The target is a PqqD family protein from Sphingomonadaceae.

Target sequence: MTNKFQRADGVFDAPLYEATVLLSVETSRYHELNDVGARVWALLDVPKSSDELVAILAAEFEVTPEDCRADIDMFLASLRHRKLIREL

Starting antibody Fv, with heavy and light chains each numbered sequentially: VH: QVQLQQSGAEVKKPGESLKISCEASGYNFPLYLLGWVRQMPGKGLEWMGIILPLPSATRYSPPFQGQVTITADRSITTAYLEWSSLKASDTAMYYCARVGDHEEGYGFNPWGQGTLVTVSS VL: DIQMTQSPDSLAVSLGERATINCESSQTLFDSEDNGNFLAWYQQKPGQPPKLLISWASNRASGVPDRFSGSGSGTSFTLTISSLQAEDVAVYYCQQWYEQPSTFGQGTRLEIK

Predicted structure:
């Protein structure tokens, strides 16, 4: 069973310098995203599962799904911990 | 240089409305959280709430929810604290302050100079 | 809500001596992903707004003299002034931003003995 993820309420993105920064009014915190994280966040403009994200990002970075899955899953877990996304 | 300039002291009667201001300069006002802090005479500091000016998202400490309204006008980089009906217990010094980002450690820096609000009959 | 309790409520310290102010939180302020404690210290001199001294429990803000240091982790934190100067007469506050609502300690008044 693969649940979808979506952006949490009260979290806003903005470009800052050369990075994407997430600003959470719910936690009063700022989170700078690396390039991969910024792409994951952009793709979550609509809910997507981990499998969907892996497929898209593996193609974009020209790597196999196996090569990037652990990183993407770890990143999604970090976003959930920080209350920036939620699992549906 | 990051600066927060607050409006001047106010003397009001119970039941009157009031809107005090905090004008920001020297930083990217729309993208930093700004907070309001109350200090009652002779008392400590109380976190009232915050606003992210873009898109004017707010959160309040429970005692202040429904008691005040925090707003922002990005065109003049100014935040506001507003009461629709003042009480004598609203007599206090009110500070605005910018919340630092992660690298800055999220502390309030800088603070405005404060706006003294006196509410008496 | 996280309660912040400072001790002592007031203290008097001779010029050049060490001053120690403690702050305890009702729950941990440490986050393992940020590897840091969400605690700040402020100085408020008479008639002035508060001024940030310390963030992340131990990081001095820009322009803060070396005599100010912060330490501690989890639920127990300390502000130390290693050699008290006359200009250090103030009320000192700790603040947590681990969760909303953010809360301040009740303050500690520091005076010259």
């Amino acid at each position: 069973m693969t649940n979808k993820f979506q952006r949490a309420d009260g979290v806003f993105d903005a470009p800052l310098y050369e990075a994407t920064v997430l600003l959470s009014v719910e936690t009063s915190r700022y989170h700078e995203l690396n390039d991969v994280g910024a792409r994951v966040w952009a793709l979550l403009d609509v809910p997507k599962s981990s499998d969907e994200l892996v497929a898209i990002l593996a193609a974009e970075f020209e790597v196999t799904p196996e090569d990037c899955r652990a990183d993407i899953d770890m990143f999604l877990a970090s976003l959930r911990h920080r209350k920036l996304i939620r699992e549906l | 240089q990051v600066q927060l300039q607050q409006s001047g002291a106010e003397v009001k009667k119970p039941g009157e409305s009031l809107k005090i201001s905090c004008e920001a300069s020297g930083y990217n006002f729309p993208l930093y959280l700004l907070g309001w802090v109350r200090q009652m005479p002779g008392k400590g500091l109380e976190w009232m709430g915050i606003i992210l000016p873009l898109p004017s998202a707010t959160r309040y400490s429970p005692p202040f929810q429904g008691q005040v309204t925090i707003t922002a006008d990005r065109s003049i980089t100014t935040a506001y604290l507003e009461w629709s009906s003042l009480k004598a217990s609203d007599t206090a010094m009110y500070y605005c302050a910018r919340v630092g980002d992660h690298e800055e450690g999220y502390g309030f820096n800088p603070w405005g100079q404060g706006t003294l609000v006196t509410v008496s009959s | 809500d996280i309660q912040m309790t400072q001790s002592p409520d007031s203290l008097a310290v001779s010029l050049g001596e060490r001053a120690t102010i403690n702050c305890e939180s009702s729950q941990t302020l440490f986050d393992s992903e940020d590897n840091g404690n969400f605690l700040a210290w402020y100085q408020q001199k008479p008639g002035q707004p508060p001024k940030l001294l310390i963030s992340w429990a131990s990081n001095r803000a820009s322009g803060v003299p070396d005599r100010f240091s912060g330490s501690g982790s989890g639920t127990s934190f300390t502000l130390t002034i290693s050699s008290l100067q006359a200009e250090d007469v103030a009320v000192y506050y700790c603040q947590q931003w681990y969760e909303q609502p953010s809360t301040f300690g009740q303050g500690t008044r520091l005076e010259i003995k």

All structures and binding outcomes here are computed predictions, not measurements.

## Trial 1: light F38P

Computationally, the binder carrying light F38P binds less favorably than the parent, the best design so far. Light F38 in CDR-L1 rests against target R29, whereas the proline variant yields no reliable model of the complex. Proline restricts the backbone and lacks an amide hydrogen, so it may distort the loop as well as remove the ring.

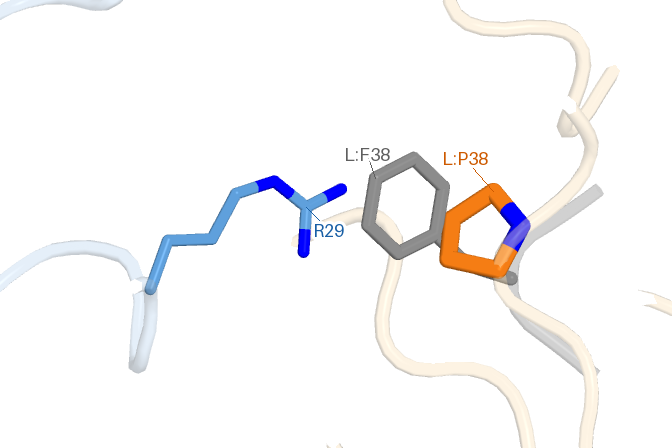
Light F38P beside target R29, with the old side chain gray, the new one orange and the target residue blue. The close-ups each come from a single predicted structure, whose polar contacts are dashed; the text goes by what most predictions agree on, which may be fewer bonds.

## Trial 2: heavy Y106W

With heavy Y106W, predicted binding deteriorates relative to the parent. This CDR-H3 tyrosine lies against target R29 and Y30 and hydrogen-bonds to the backbone of the latter. The tryptophan variant cannot be placed with confidence, perhaps because its larger ring system does not fit the same space.

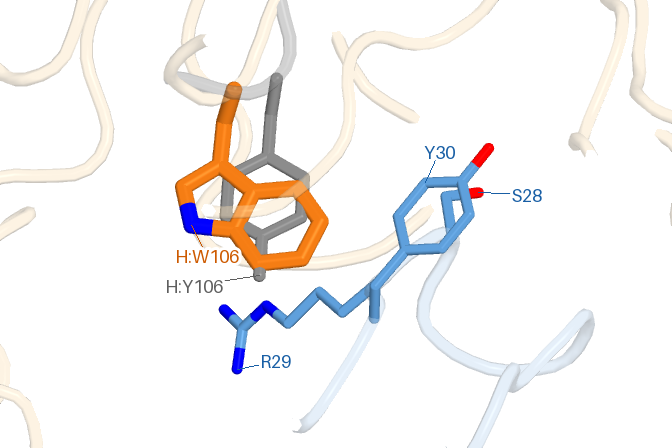
Heavy Y106W with target S28, R29 and Y30.

## Trial 3: light D31M

Incorporating light D31M is predicted to leave affinity about the same. The CDR-L1 aspartate hydrogen-bonds to target H81, while methionine only grazes target R29. New hydrogen bonds from light E33 to target H81 and from heavy Y32 to target Y17 may compensate. The parent is retained.

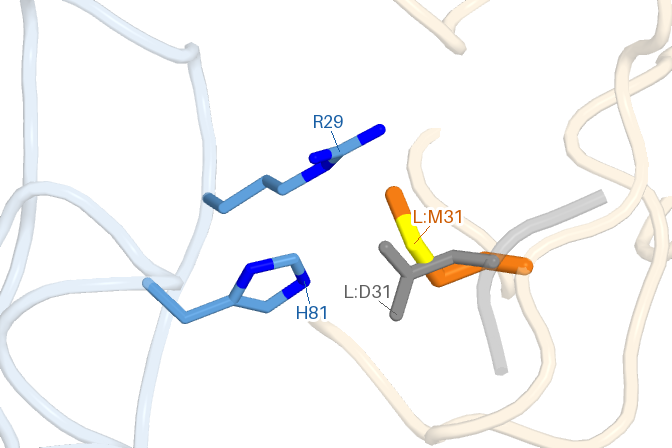
Light D31M with target R29 and H81.

## Trial 4: light F38L

The prediction is that light F38L leaves binding essentially unchanged, so it is not kept. Leucine scarcely reaches target R29. Heavy Y32 and V99 gain contacts with target Y30, while others lapse, including the bond from light D31 to target H81. Close packing by the phenyl ring thus seems dispensable, which points to the backbone as the likelier problem with proline.

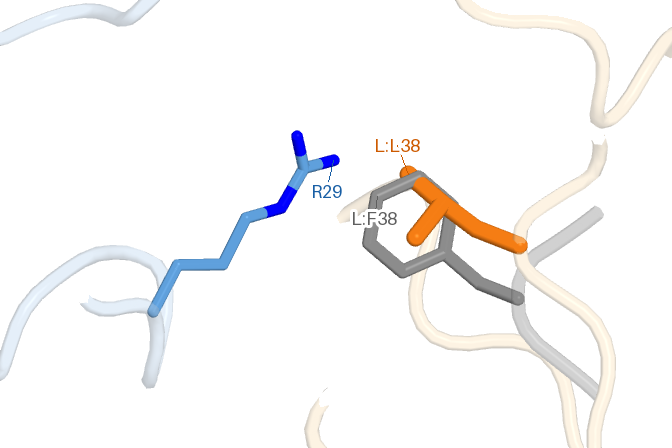
Light F38L beside target R29.

## Trial 5: heavy L31P, L52K and R59K, light E33M

Computationally, the binder carrying heavy L31P, L52K and R59K with light E33M compares unfavorably with the parent. In the parent, heavy L31 touches target A14, and heavy L52 covers target F12, L23 and V25. Salt bridges join heavy R59 to target E26 and light E33 to target R82.

No dependable pose emerges for the variant. A lysine charge on the hydrophobic patch is a plausible liability, as is proline in CDR-H1, but their effects cannot be separated from those of the other mutations.

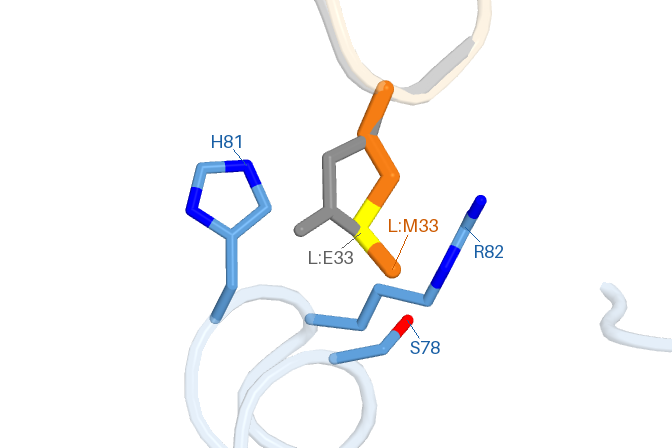
Light E33M with target S78, H81 and R82, the variant overlaid on the parent's pose.

## Trial 6: light E33Q

With light E33Q, modelled binding stays near that of the parent, which is retained. Glutamine preserves this CDR-L1 position's hydrogen bond to target S78 and its packing against target S78 and H81. A neutral hydrogen bond replaces the salt bridge to target R82, suggesting that the helix does not require a negative charge here.

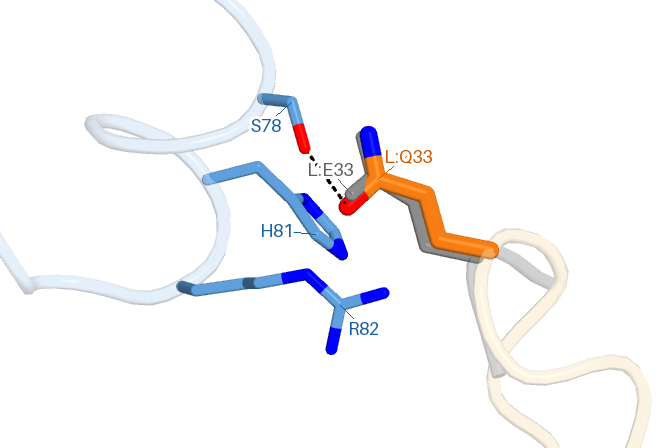
Light E33Q with target S78, H81 and R82.

## Trial 7: heavy R59F, light D31W, E33N and D34S

Incorporating heavy R59F with light D31W, E33N and D34S is expected to reduce affinity. The three acidic light residues face the target helix, where they hydrogen-bond to S78 and H81 and pair with the charge of R82. All three go at once, along with the heavy arginine that pairs with target E26, and the variant's placement is uncertain. The combined loss of polar partners may be responsible, though the bulky new rings could also contribute.

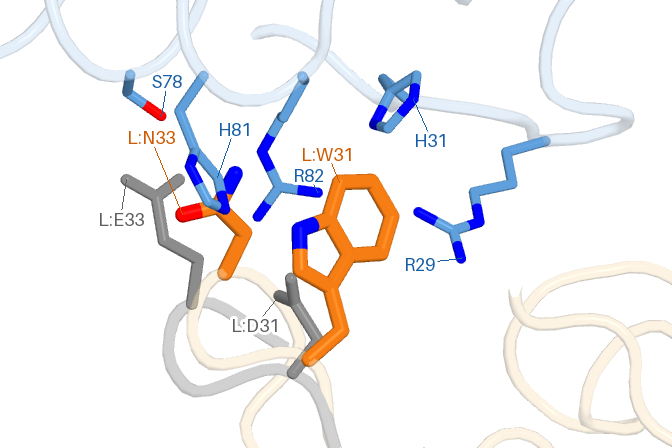
Light E33N and D31W overlaid on the parent's pose, with target R29, H31, S78, H81 and R82.

## Trial 8: heavy T58H

Heavy T58H is expected to make little difference to binding, and it is not carried forward. Its CDR-H2 neighbors, heavy A57 and R59, both touch target V25, but neither threonine nor histidine makes a persistent target contact. This side chain probably points away from the interface.

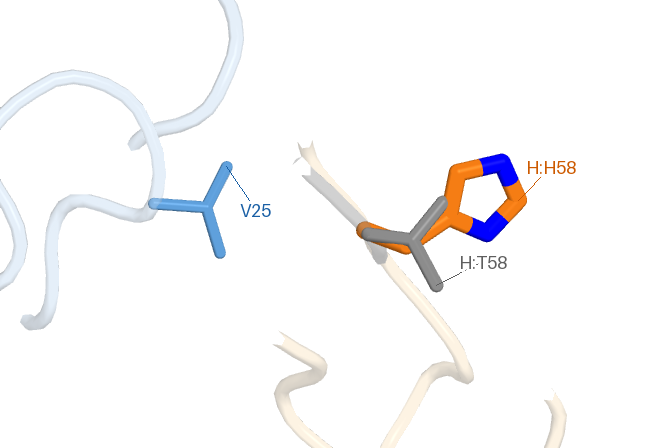
Heavy T58H with target V25.

## Trial 9: heavy L33T

Computationally, the binder carrying heavy L33T binds comparably to the parent, which stays in place. Threonine keeps this CDR-H1 position's backbone hydrogen bond to target Y30 but gives up leucine's packing against target S28 and Y30. The salt bridge from heavy R59 to target E26 is among the losses elsewhere. New hydrogen bonds, from heavy L31 to target Y30 and from heavy Y32 and D101 to target Y17, may restore the balance.

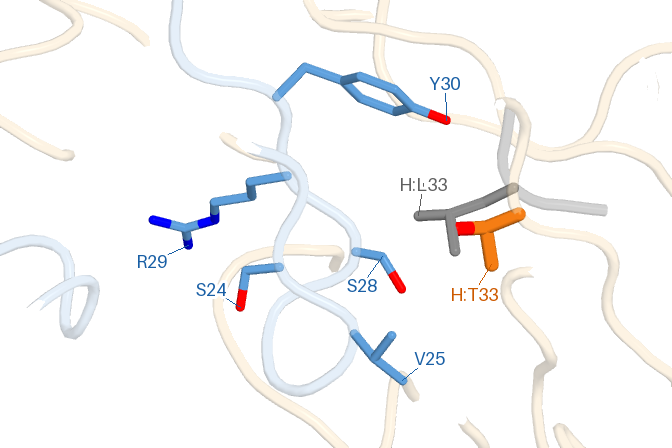
Heavy L33T with target S24, V25, S28, R29 and Y30.

## Trial 10: heavy L52N, R59T and V99I, light E33S

With heavy L52N, R59T and V99I plus light E33S, predicted binding falls below the parent's. Asparagine puts a polar amide where leucine covers target F12, L23 and V25. Threonine and serine cannot form the salt bridges to target E26 and R82, and isoleucine enlarges a residue that only brushes target S28 and Y30. The variant has no trustworthy pose. Lost hydrophobic cover and charge pairing are plausible causes, but no single mutation can be blamed.

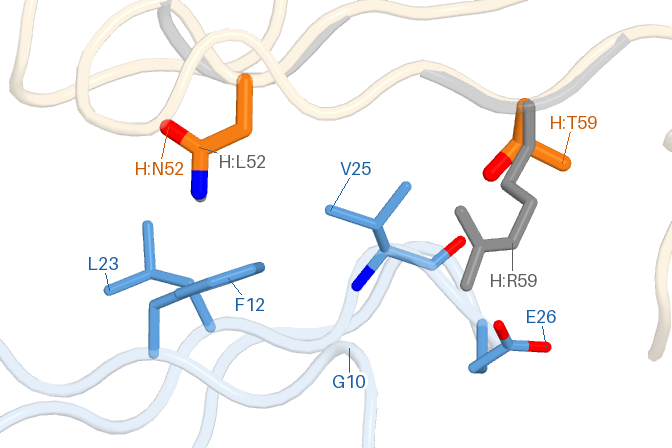
Heavy L52N and R59T overlaid on the parent's pose, with target G10, F12, L23, V25 and E26.

## Trial 11: heavy L33F

Incorporating heavy L33F is predicted to boost affinity, and the variant becomes the parent. Phenylalanine keeps leucine's packing against target S28 and Y30 and its backbone hydrogen bond, while extending to target V25. Heavy L31 adds a backbone hydrogen bond to target Y30.

The broad ring seems to fill this site more fully than leucine or threonine. That apparently outweighs the loss of packing by heavy L52 and A57 against target F12, and of the salt bridge between heavy R59 and target E26.

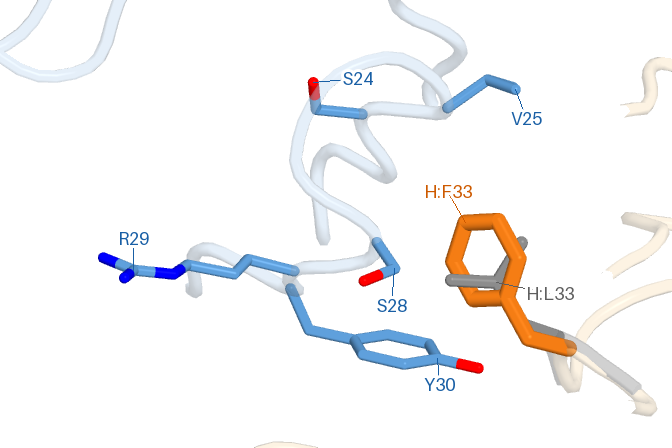
Heavy L33F with target S24, V25, S28, R29 and Y30.

## Trial 12: light S102Y

The prediction is that light S102Y strengthens binding, and it joins heavy L33F in the parent. The CDR-L3 serine has no lasting contact with the target. Tyrosine reaches the target loop, hydrogen-bonding to the backbone of T27 and to S28, against which it also packs. Its long ring and terminal hydroxyl appear to bridge a gap that serine cannot. Heavy H102 also gains packing against target Y17 and Y30 and a hydrogen bond to target E32, so part of the benefit may be indirect.

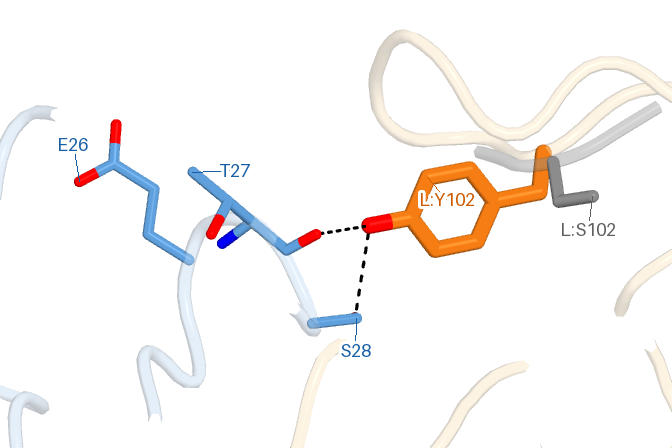
Light S102Y with target E26, T27 and S28.

## Trial 13: heavy D101E

Computationally, the binder carrying heavy D101E binds far less favorably than the parent. The CDR-H3 aspartate hydrogen-bonds to target Y17 and lies against target Y17 and Y30, but glutamate keeps only the packing with Y17. Neighboring heavy H102 loses its packing against both tyrosines and its hydrogen bond to target E32, although heavy Y32 and F33 gain contacts. Since the charge is unchanged, the extra methylene probably upsets the fit of the loop.

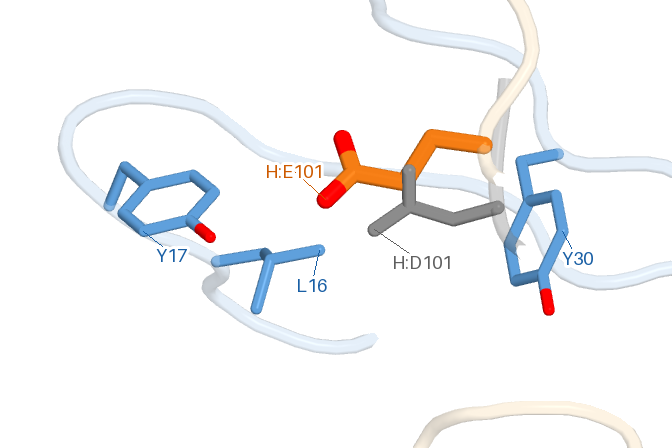
Heavy D101E with target L16, Y17 and Y30.

## Trial 14: heavy Y32I, I50H, P55L and H102W

With heavy Y32I, I50H, P55L and H102W, predicted binding deteriorates sharply. Glancing contacts become firmer as heavy I32 packs against target L16 and heavy H50 hydrogen-bonds to target S28. Heavy L55 still meets target F12, and heavy W102 keeps the histidine's partners while adding target L16.

Elsewhere, heavy F33 loses its packing against target V25, heavy E103 loses its packing against target Y17, and light Q100 loses its bond to the backbone of target E26. These shifts do not clearly explain so large a decline, nor which mutation causes it.

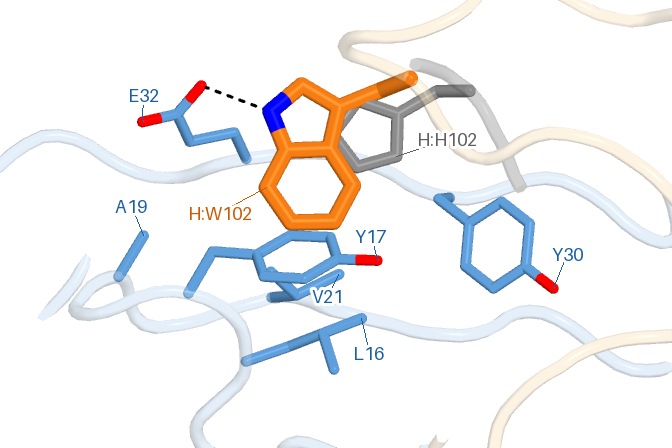
Heavy H102W with target L16, Y17, A19, V21, Y30 and E32.

## Trial 15: heavy P55A, light E33L, W97R and Q100N

Incorporating heavy P55A with light E33L, W97R and Q100N is predicted to raise affinity, and all four pass into the parent. Light L33 gives up glutamate's polar bonds and lies along target S78, H81 and R82, plausibly using the nonpolar parts of their side chains. Heavy A55 still touches target F12, and light R97 keeps the backbone hydrogen bond to target R29. The shorter light N100 holds the backbone of target E26 but loses bonds to target V25 and S28.

Heavy F33 spreads onto target L23 and S24, and heavy Y32 settles against target Y30, while heavy D101 releases target Y17 and heavy L31 loses its bond to target Y30. Added packing may outweigh the lost polar bonds, but the credit belongs to the set.

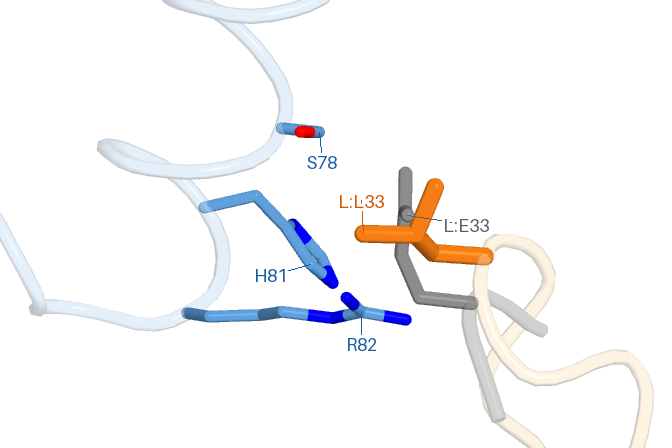
Light E33L with target S78, H81 and R82.

## Trial 16: heavy L54D

The expectation is that heavy L54D leaves binding much as it is, and the parent stands. This CDR-H2 leucine only skims target F12, D13 and L23. Aspartate makes no consistent contact, and heavy L52 loses its packing against target V25. The position seems peripheral enough to tolerate a charge.

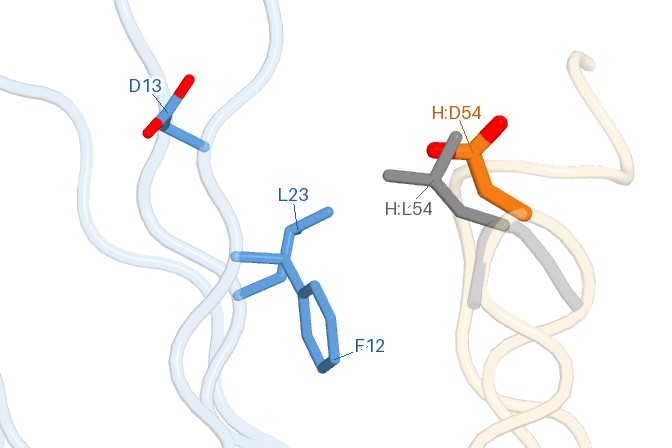
Heavy L54D with target F12, D13 and L23.

## Trial 17: heavy Y106F

Computationally, the binder carrying heavy Y106F binds comparably to the parent, and the mutation is not kept. Phenylalanine preserves the packing against target R29 and Y30 without the hydrogen bond to the target backbone. Taken with the tryptophan result, this suggests that ring size and shape matter more than the hydroxyl.

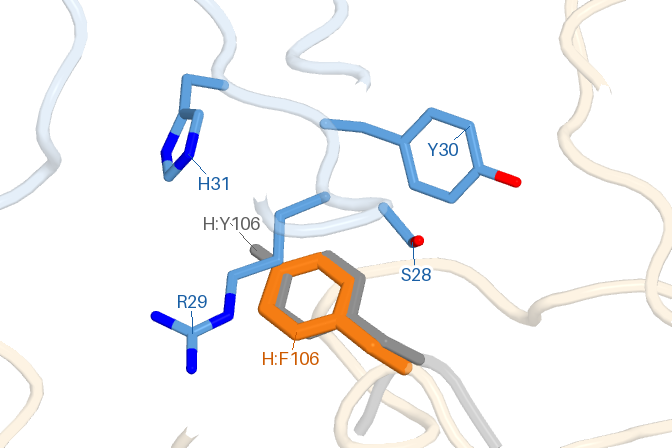
Heavy Y106F with target S28, R29, Y30 and H31.

## What the predictions favor

The best design comes from trial 15 and carries heavy L33F and P55A with light E33L, W97R, Q100N and S102Y. Its predicted binding is far better than the starting design's, and its interface is confidently modelled.

Final sequence: VH: QVQLQQSGAEVKKPGESLKISCEASGYNFPLYFLGWVRQMPGKGLEWMGIILPLASATRYSPPFQGQVTITADRSITTAYLEWSSLKASDTAMYYCARVGDHEEGYGFNPWGQGTLVTVSS VL: DIQMTQSPDSLAVSLGERATINCESSQTLFDSLDNGNFLAWYQQKPGQPPKLLISWASNRASGVPDRFSGSGSGTSFTLTISSLQAEDVAVYYCQQRYENPYTFGQGTRLEIK

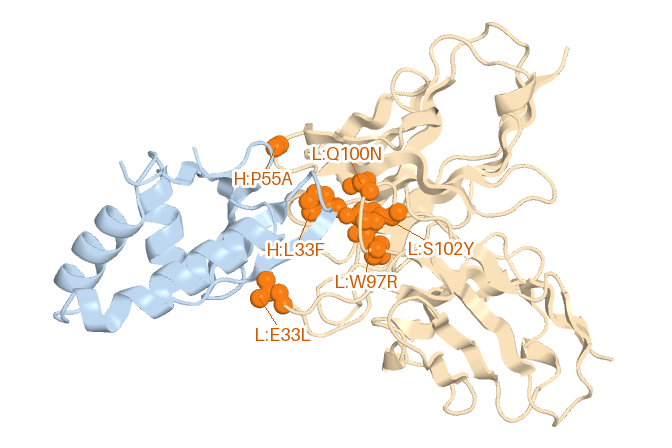
The final complex, with the target pale blue, the binder pale orange and side chains that differ from the start as orange spheres.

The predictions favor aromatic side chains around the target segment from L23 to Y30: phenylalanine at heavy 33, tyrosine or phenylalanine at heavy 106, and tyrosine at light 102 to reach the backbone of target T27. Backbone hydrogen bonds from heavy 33 and 99 to target Y30, and from light 97 and 98 to target R29, accompany this packing.

On one flank, nonpolar residues at heavy 52, 55 and 57 cover the target patch of F12, L23 and V25. On the other, light D31 and D34 supply polar partners for target H81 and R82. Light 33 needs no charge, and leucine suits it in the combination tested.

The predictions disfavor proline at light 38, tryptophan at heavy 106 and especially glutamate at heavy 101. They also disfavor the combinations that make heavy 52 polar or strip the acidic residues facing the target helix, all of which replace heavy R59 too, and they strongly disfavor the joint mutation tried at heavy 32, 50, 55 and 102. Within those sets, the individual causes remain unresolved.